# Minibinder design against an actinomycete Dps-family protein

Target sequence: MSALIEKVVGDIGEKKRWQQYRARVRELPPGHRTAVEALERYLLRRGAITEGGVLVDLHEELVGTFEQAASRGTPIGEVVGADPVRFAEVLLGGYAAGEWIAGERQRLVAAFAAAQAQDGAAS

Starting binder sequence: SKEDKKREREYLIGALESAKAAVKSTYKKVLFYSDDPKLILSYAKLEIKIVKKLDKLIKELEKQ

The predicted pose of the binder on its target:
Amino acid sequence: MSALIEKVVGDIGEKKRWQQYRARVRELPPGHRTAVEALERYLLRRGAITEGGVLVDLHEELVGTFEQAASRGTPIGEVVGADPVRFAEVLLGGYAAGEWIAGERQRLVAAFAAAQAQDGAAS
Amino acid sequence: SKEDKKREREYLIGALESAKAAVKSTYKKVLFYSDDPKLILSYAKLEIKIVKKLDKLIKELEKQ
Repeated sequence: MSALIEKVVGDIGEKKRWQQYRARVRELPPGHRTAVEALERYLLRRGAITEGGVLVDLHEELVGTFEQAASRGTPIGEVVGADPVRFAEVLLGGYAAGEWIAGERQRLVAAFAAAQAQDGAAS
Repeated sequence: SKEDKKREREYLIGALESAKAAVKSTYKKVLFYSDDPKLILSYAKLEIKIVKKLDKLIKELEKQ
């Protein structure tokens, strides 16, 4: 099967899950819907995640959080706190292993382990 | 020096990997937001072409 055909088949499933996520967003009360749409815009433009399944997983957690808040009558300011950018980054942090840059984080950690061993040997 | 050139290659590879991530991210936005199958297919072909070219350049740098 060609690379294009294989890509299209997998992407149809991802798009279907995304459409289901979007339907959940549309059912939120207006304030909660606006908050989720703003966070979605930020997260997509942030571009940290390039794998569609992981990207959908992140957004399913996002909408689930706001669905639960809406059902409990929790104001959106209480959900995100004073800093919606920090909220988005904390949420994204739960998916750090799925970021395209994840290997560089592991490389940095390994480099510091080696450097600390060199430092301890010199002392 | 050889070590300086190796580090320069690693930085260039990193830049190409950033460009590849940006291309993949752009395609996912088209996939998720467009209802036009022809537009989605057009961008899927574009993504495959660009990623293939970037991967070829990365492999050439890794060989040095």

The target is a DNA-binding ferritin-like protein of the Dps family, from Actinomycetes. The site includes a helical stretch bearing target L4, K7, V8, D11, E14, K15 and W18, helical E40, L44, L55 and V56, and loop residues G47, T50 and W100. The 64-residue binder meets it with two helices and the loop between them.

Nothing here is measured: all structures and binding effects are computed predictions. Each step makes several swaps in the template, the best design so far, and is compared with it. Swaps and unlabelled residues belong to the binder, and target residues are marked as such.

Step 1. E10A/Y33N/I40V/I48T. E10 forms a salt bridge with target R107, Y33 hydrogen-bonds to target E40 and rests on L44, I40 touches target K15, and I48 touches target L4 and K7. The set is likely detrimental to binding. A10 has no steady partner and the other three only graze the target, so the shorter side chains probably lack the reach.

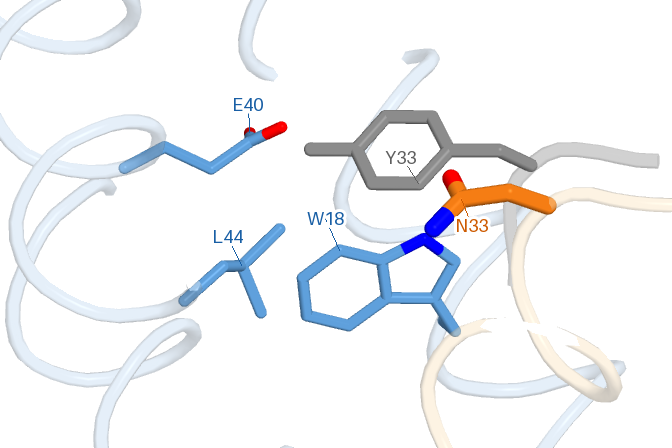
Y33N near target W18, E40 and L44, with the old side chain gray, the new one orange and target residues blue. Dashes in these pictures mark polar contacts in a single prediction; some don't hold up in repeat predictions, and the text doesn't count them.

Step 2. Y27F/L31M. Both sit on helix 1: Y27 lies against target K7 and D11 and hydrogen-bonds to D11, while L31 lies against target D11 and K15. Computationally, the variant binds less well than the template. It has no reliable placement to inspect, though phenylalanine does lack the hydroxyl that suits a carboxylate partner.

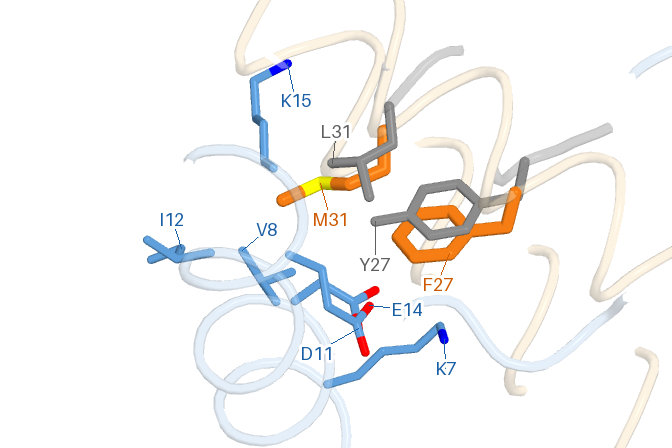
L31M and Y27F near target K7, D11, E14 and K15.

Step 3. S25M/A44R. S25, on helix 1, only brushes target L44, G47 and T50, and A44, on helix 2, touches target K7. The variant is predicted to bind tighter and becomes the template. M25 packs against target G47, T50 and L55. R44 bridges to target D11, although it sits near the like-charged K7 and the bridge from E47 to that lysine disappears. Both longer side chains plausibly fill unused space.

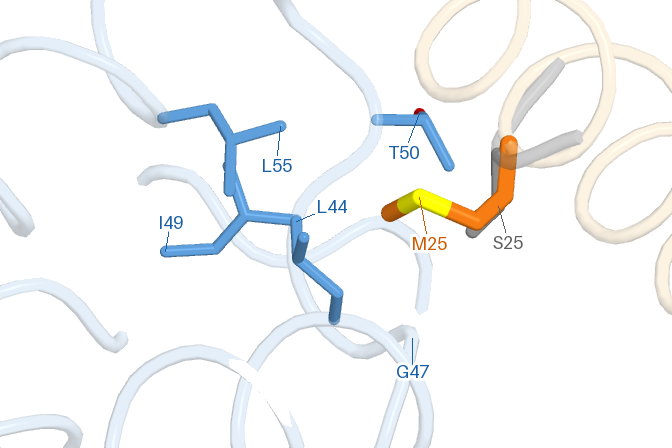
S25M near target L44, G47, T50 and L55.

Step 4. L31R/K45L. L31 covers target D11 and K15, and K45 leans on target L4. With these swaps, the target is engaged far worse in the model, and no dependable complex emerges. A positive charge beside target K15 may be a poor substitute for leucine, but K45L could also contribute.

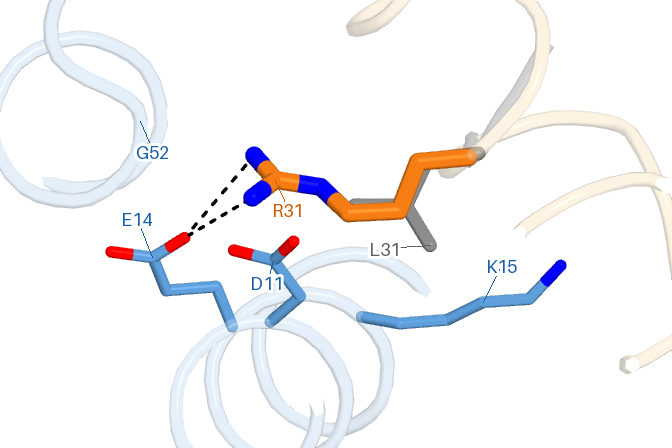
L31R near target D11, E14 and K15.

Step 5. F32M/I40Y. F32 sits against target W18, L55 and V56, and I40 against target K15. The pair is likely very detrimental to binding. The binder cannot be placed with confidence; possibly methionine replaces the flat ring poorly, or tyrosine crowds position 40.

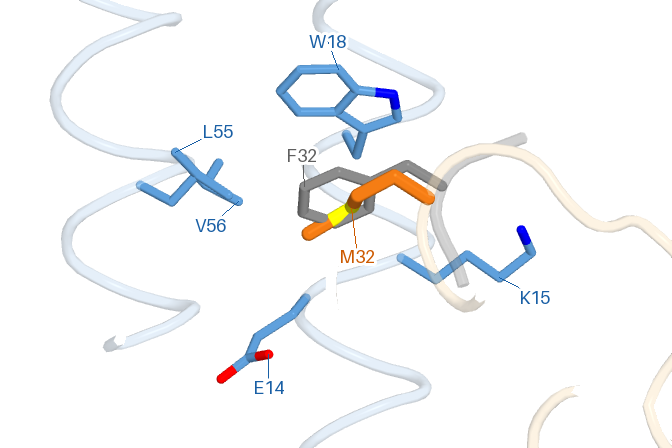
F32M near target W18, L55 and V56.

Step 6. K28R/F32V. K28 forms salt bridges with target D11 and E14 and touches G52, while F32 spans target W18, L55 and V56. Computationally, the variant binds far less well. R28 keeps both bridges, but V32 retains only target W18 of its three packing partners. Neighbouring contacts shift too, yet the uncovered hydrophobic patch seems the likeliest cause.

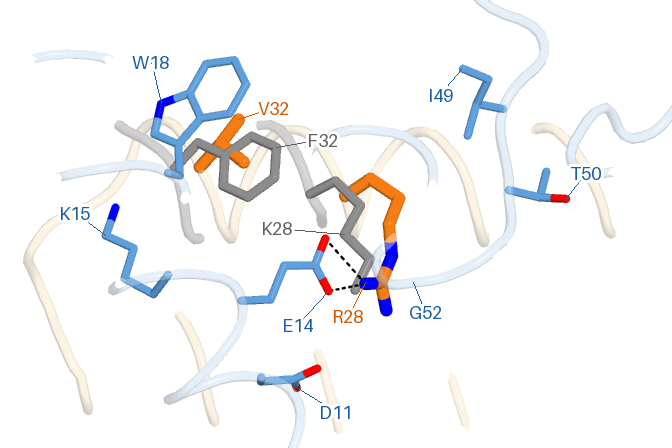
K28R and F32V near target D11, E14, K15, W18 and G52.

Step 7. S18R/F32L/D35Y/R44K. S18 grazes target W100, F32 occupies the target W18 patch, loop residue D35 grazes target K15, and R44 bridges to target D11. Predicted binding is much weaker. Without a trustworthy pose the cause stays open, although the ring at 32 is again missing.

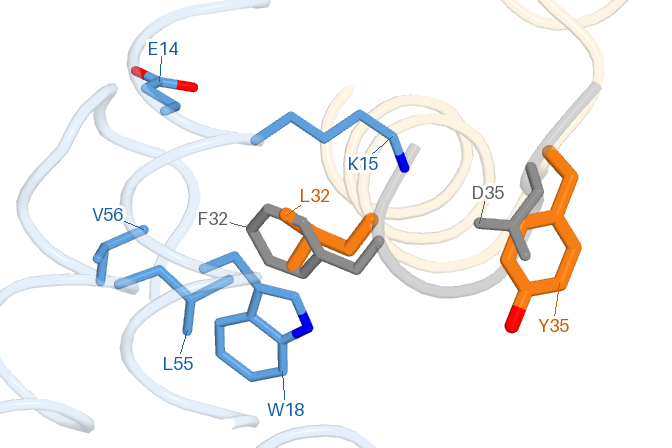
F32L and D35Y near target K15, W18, L55 and V56.

Step 8. A21G/F32I/Y33D/I40T. A21 rests on target W100, F32 on target W18, L55 and V56, Y33 on target L44 and E40, and I40 on target K15. The modelled engagement is far worse than the template's, with no settled pose. Every swap removes nonpolar surface, and D33 could put a negative charge near target E40.

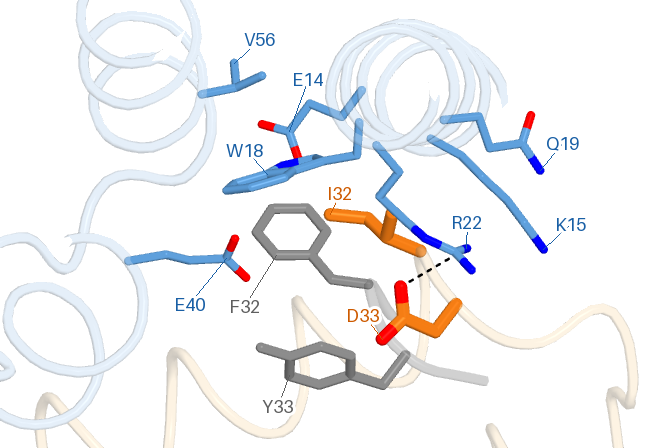
F32I and Y33D near target K15, W18, E40 and V56.

Step 9. K29R/I48L. K29 lies along target L44, and I48 touches target L4 and K7. These swaps are likely neutral for binding, and the template stays. R29 hydrogen-bonds to the backbone of target L44 and packs against the like-charged R45, while L48 keeps only target K7. Small gains and losses may cancel in these conservative changes.

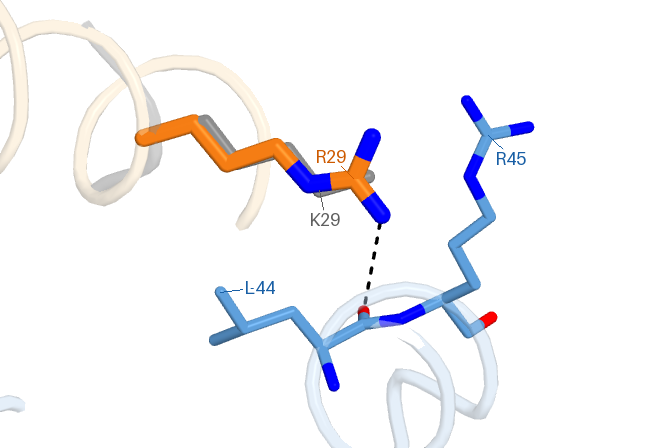
K29R near target L44 and R45.

Step 10. K28L/R44F. K28 bridges to target D11 and E14, and R44 bridges to target D11 while lying close to K7. Computationally, the variant binds more favorably, and it becomes the template. L28 packs on target T50 and G52, and F44 on target L4, K7 and V8. E47 regains its bridge to target K7, and Y33 reaches target W18. Nonpolar packing and relief of charge repulsion apparently outweigh the lost bridges, though neither swap is tested alone.

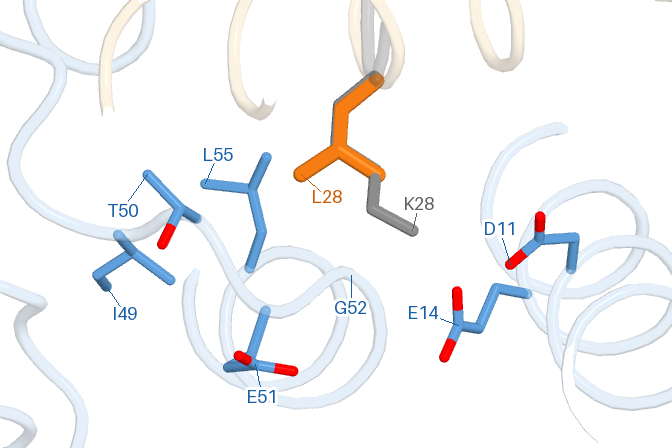
K28L near target D11, E14, T50 and G52.

Step 11. S18A/A22G/K29T/F44M. S18 skims target W100, A22 has no steady contact, K29 holds target L44, and F44 covers target L4, K7 and V8. This variant is predicted to bind tighter and is carried forward as the template. A18 packs on target W100, and M44 keeps target K7 and V8. G22 and T29 make no lasting contact, but M25 moves onto target L44. A methyl may suit the tryptophan better than a hydroxyl does, though the contacts do not single out a cause.

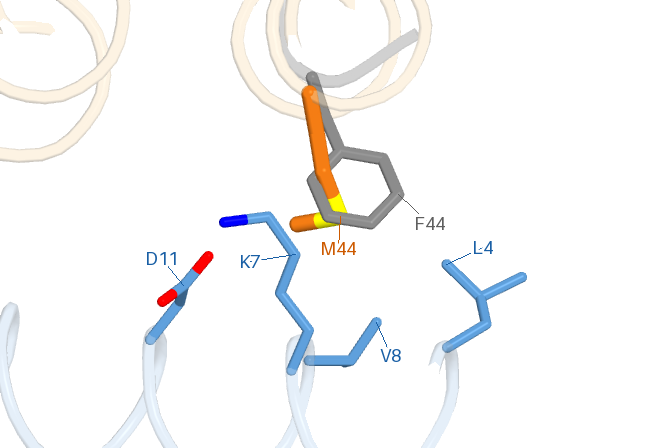
F44M near target L4, K7, V8 and D11.

Step 12. E17R/F32V/S34Q/I48A. E17 sits near the like-charged target E104, and F32 touches target E14, K15, W18, L55 and V56. The S34 backbone hydrogen-bonds to target K15, and I48 touches target K7. With these swaps, predicted engagement is far worse. R17 gains a bridge to target E104 but approaches R107, and Q34 keeps the backbone bond. V32 holds only target W18 and A48 holds nothing, so lost packing probably dominates.

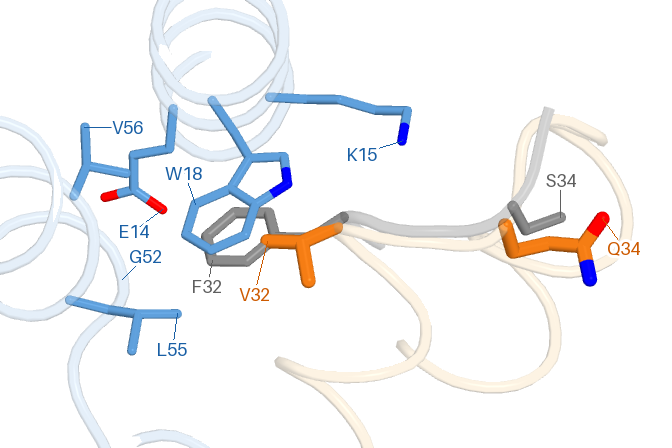
F32V and S34Q near target K15, W18, L55 and V56.

Step 13. A21Y/L31K/F32Y/Y33W. A21 touches target W100, while L31, F32 and Y33 together cover target D11, K15, W18 and their neighbours. The set is likely highly detrimental to binding, and it gives no credible pose. Added bulk and polarity may not fit, but keeping aromatic rings at 32 and 33 is evidently not enough.

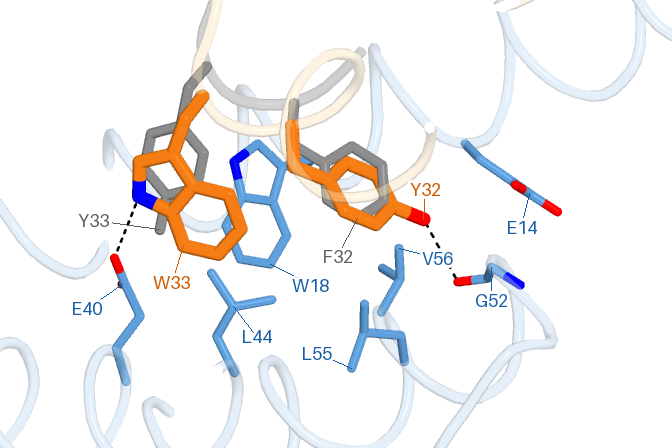
F32Y and Y33W near target W18, E40, L44, L55 and V56.

Step 14. L31A/F32L. L31 packs on target D11 and K15, and F32 reaches from target E14 and K15 to W18, L55 and V56. Computationally, the variant binds far less well. Both new residues hydrogen-bond to target K15 through the backbone, but their only remaining packing is L32 on target W18. Backbone bonds seem unable to make up for side-chain coverage here.

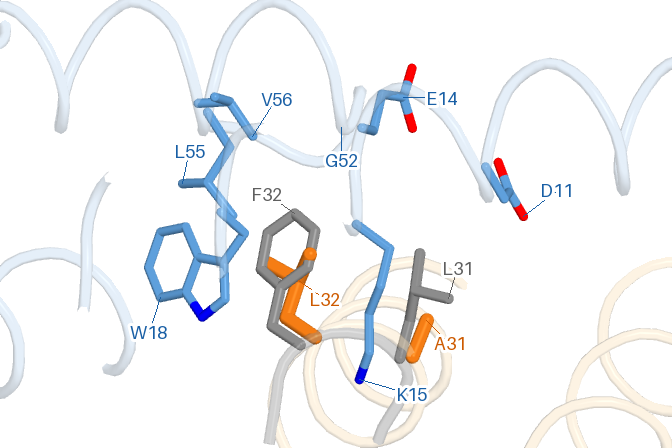
F32L and L31A near target D11, K15, W18, L55 and V56.

Step 15. E17Y/A21K/Y27E/E47H. E17 is near target E104, A21 touches target W100, Y27 hydrogen-bonds to target D11, and E47 bridges to target K7. Predicted binding is weaker. Y17 grazes target W100, K21 spreads over target G47, T50 and W100, and H47 merely packs on target K7. E27 takes over the bridge to that lysine but lies close to target D11, so trading a hydrogen bond for repulsion may be part of the cost.

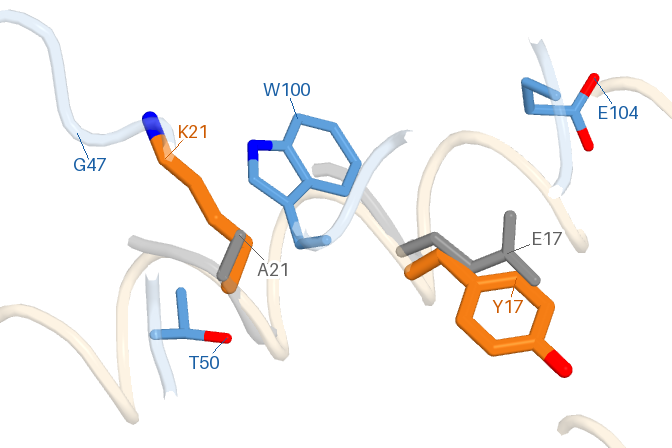
A21K and E17Y near target G47, T50, W100 and E104.

Step 16. A21Y/L31K. These are two of the swaps from step 13, at residues touching target W100 and target D11 and K15, respectively. The target is engaged far worse in the model, even with F32 and Y33 intact. Y21 packs on target T50 and W100, and K31 bridges to target D11 and E14 but no longer packs on K15. The added contacts do not explain the drop; burying a charge at 31 or crowding 21 might.

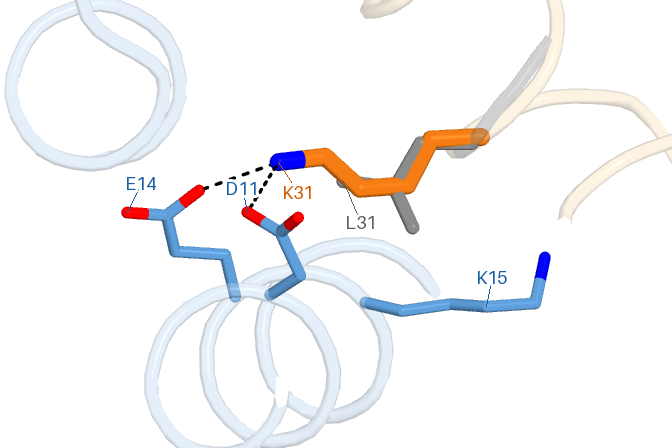
L31K near target D11, E14 and K15.

Step 17. A18D/A21V/L31A/F32M. A18 and A21 both rest on target W100, while L31 and F32 cover the surface around target K15 and W18. The combination is likely very detrimental to binding. V21 keeps target W100, but D18 hardly reaches it. A31 retains just its backbone bond, and M32 packs only on target W18 and L55. Thinner packing at both patches is a plausible reason.

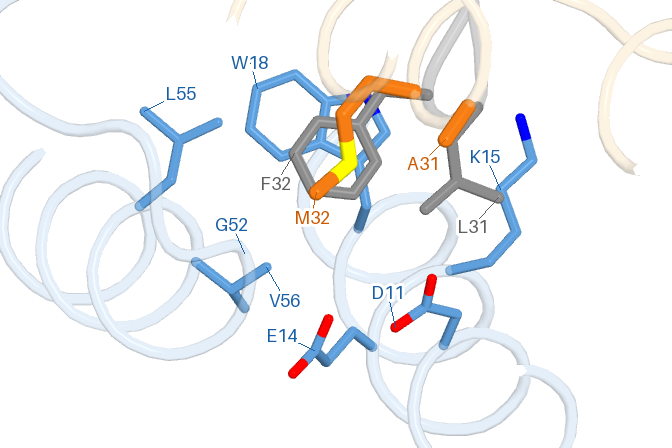
F32M and L31A near target D11, K15, W18, L55 and V56.

Step 18. E17D/A21T. E17 lies near target E104, and A21 against target W100. Computationally, the variant binds less well. D17 has no steady contact, T21 touches target T50 instead of W100, and F32 stops packing on target K15. Losing the tryptophan contact may cost more than easing the repulsion gains.

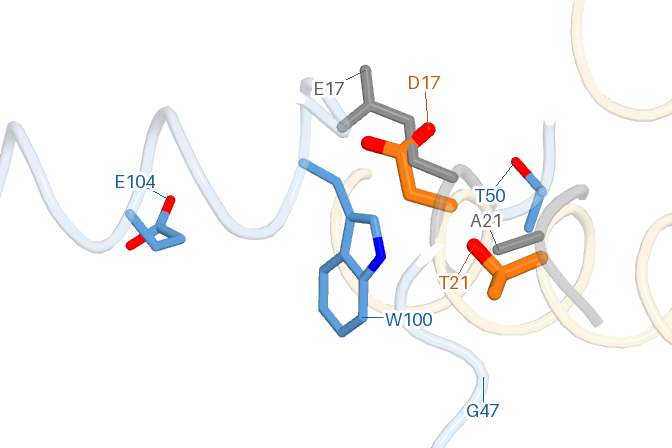
A21T and E17D near target T50, W100 and E104.

Step 19. D35V/E47L. D35, in the loop, has no steady target contact, and E47, on helix 2, bridges to target K7. The variant is predicted to bind much more weakly. Neither new residue holds the target, and M44 also loses target K7. The lost bridge may matter, but step 3 improved without it, so an effect of V35 on the loop's shape is also possible.

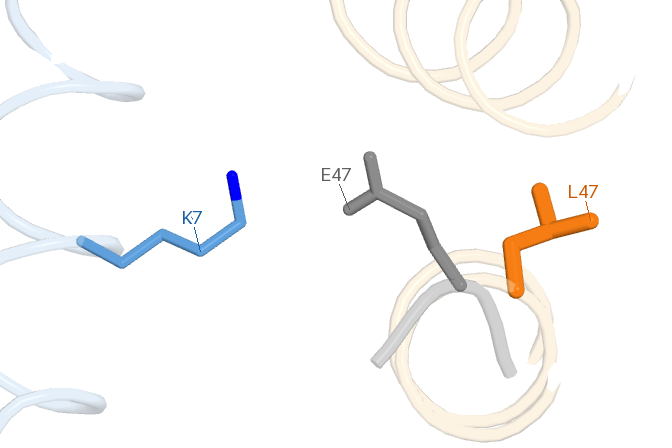
E47L near target K7.

The best design overall is the template from step 11, which is predicted to bind far better than the start and has a confidently modelled interface. Relative to the start it carries S18A/A22G/S25M/K28L/K29T/A44M.

Final binder sequence: SKEDKKREREYLIGALEAAKAGVKMTYLTVLFYSDDPKLILSYMKLEIKIVKKLDKLIKELEKQ

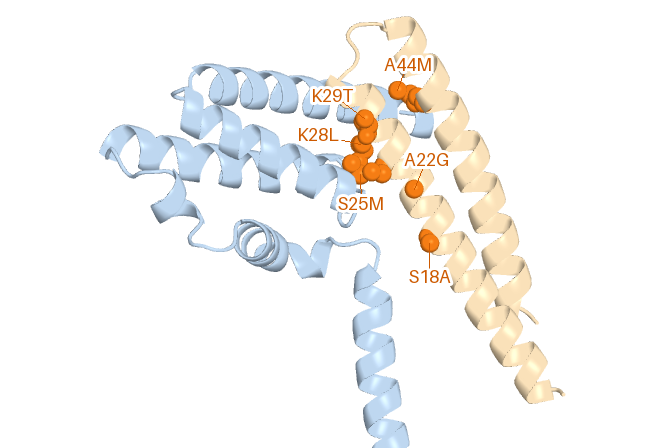
The whole final complex, with the target pale blue, the binder pale orange and side chains that differ from the start as orange spheres.

The predictions favor an interface centred on the end of helix 1. L31 covers target D11 and K15, F32 spans target W18, L55 and V56, and Y33 packs on target W18 and L44 while hydrogen-bonding to E40. Every variant that replaces F32 fares far worse, and every one that replaces L31 or Y33 also loses ground, although these swaps always come with others.

Around this centre, the predictions favor nonpolar side chains: alanines at 18 and 21 against target W100, methionine at 25 by target L44, leucine at 28 over target T50 and G52, and methionine at 44 on target K7 and V8. The polar contacts to keep are Y27 with target D11 and, less certainly, E47 with target K7. The changes to avoid are shrinking 31 to 33, putting a positive charge at 31, enlarging 21, and giving up packing to gain a salt bridge.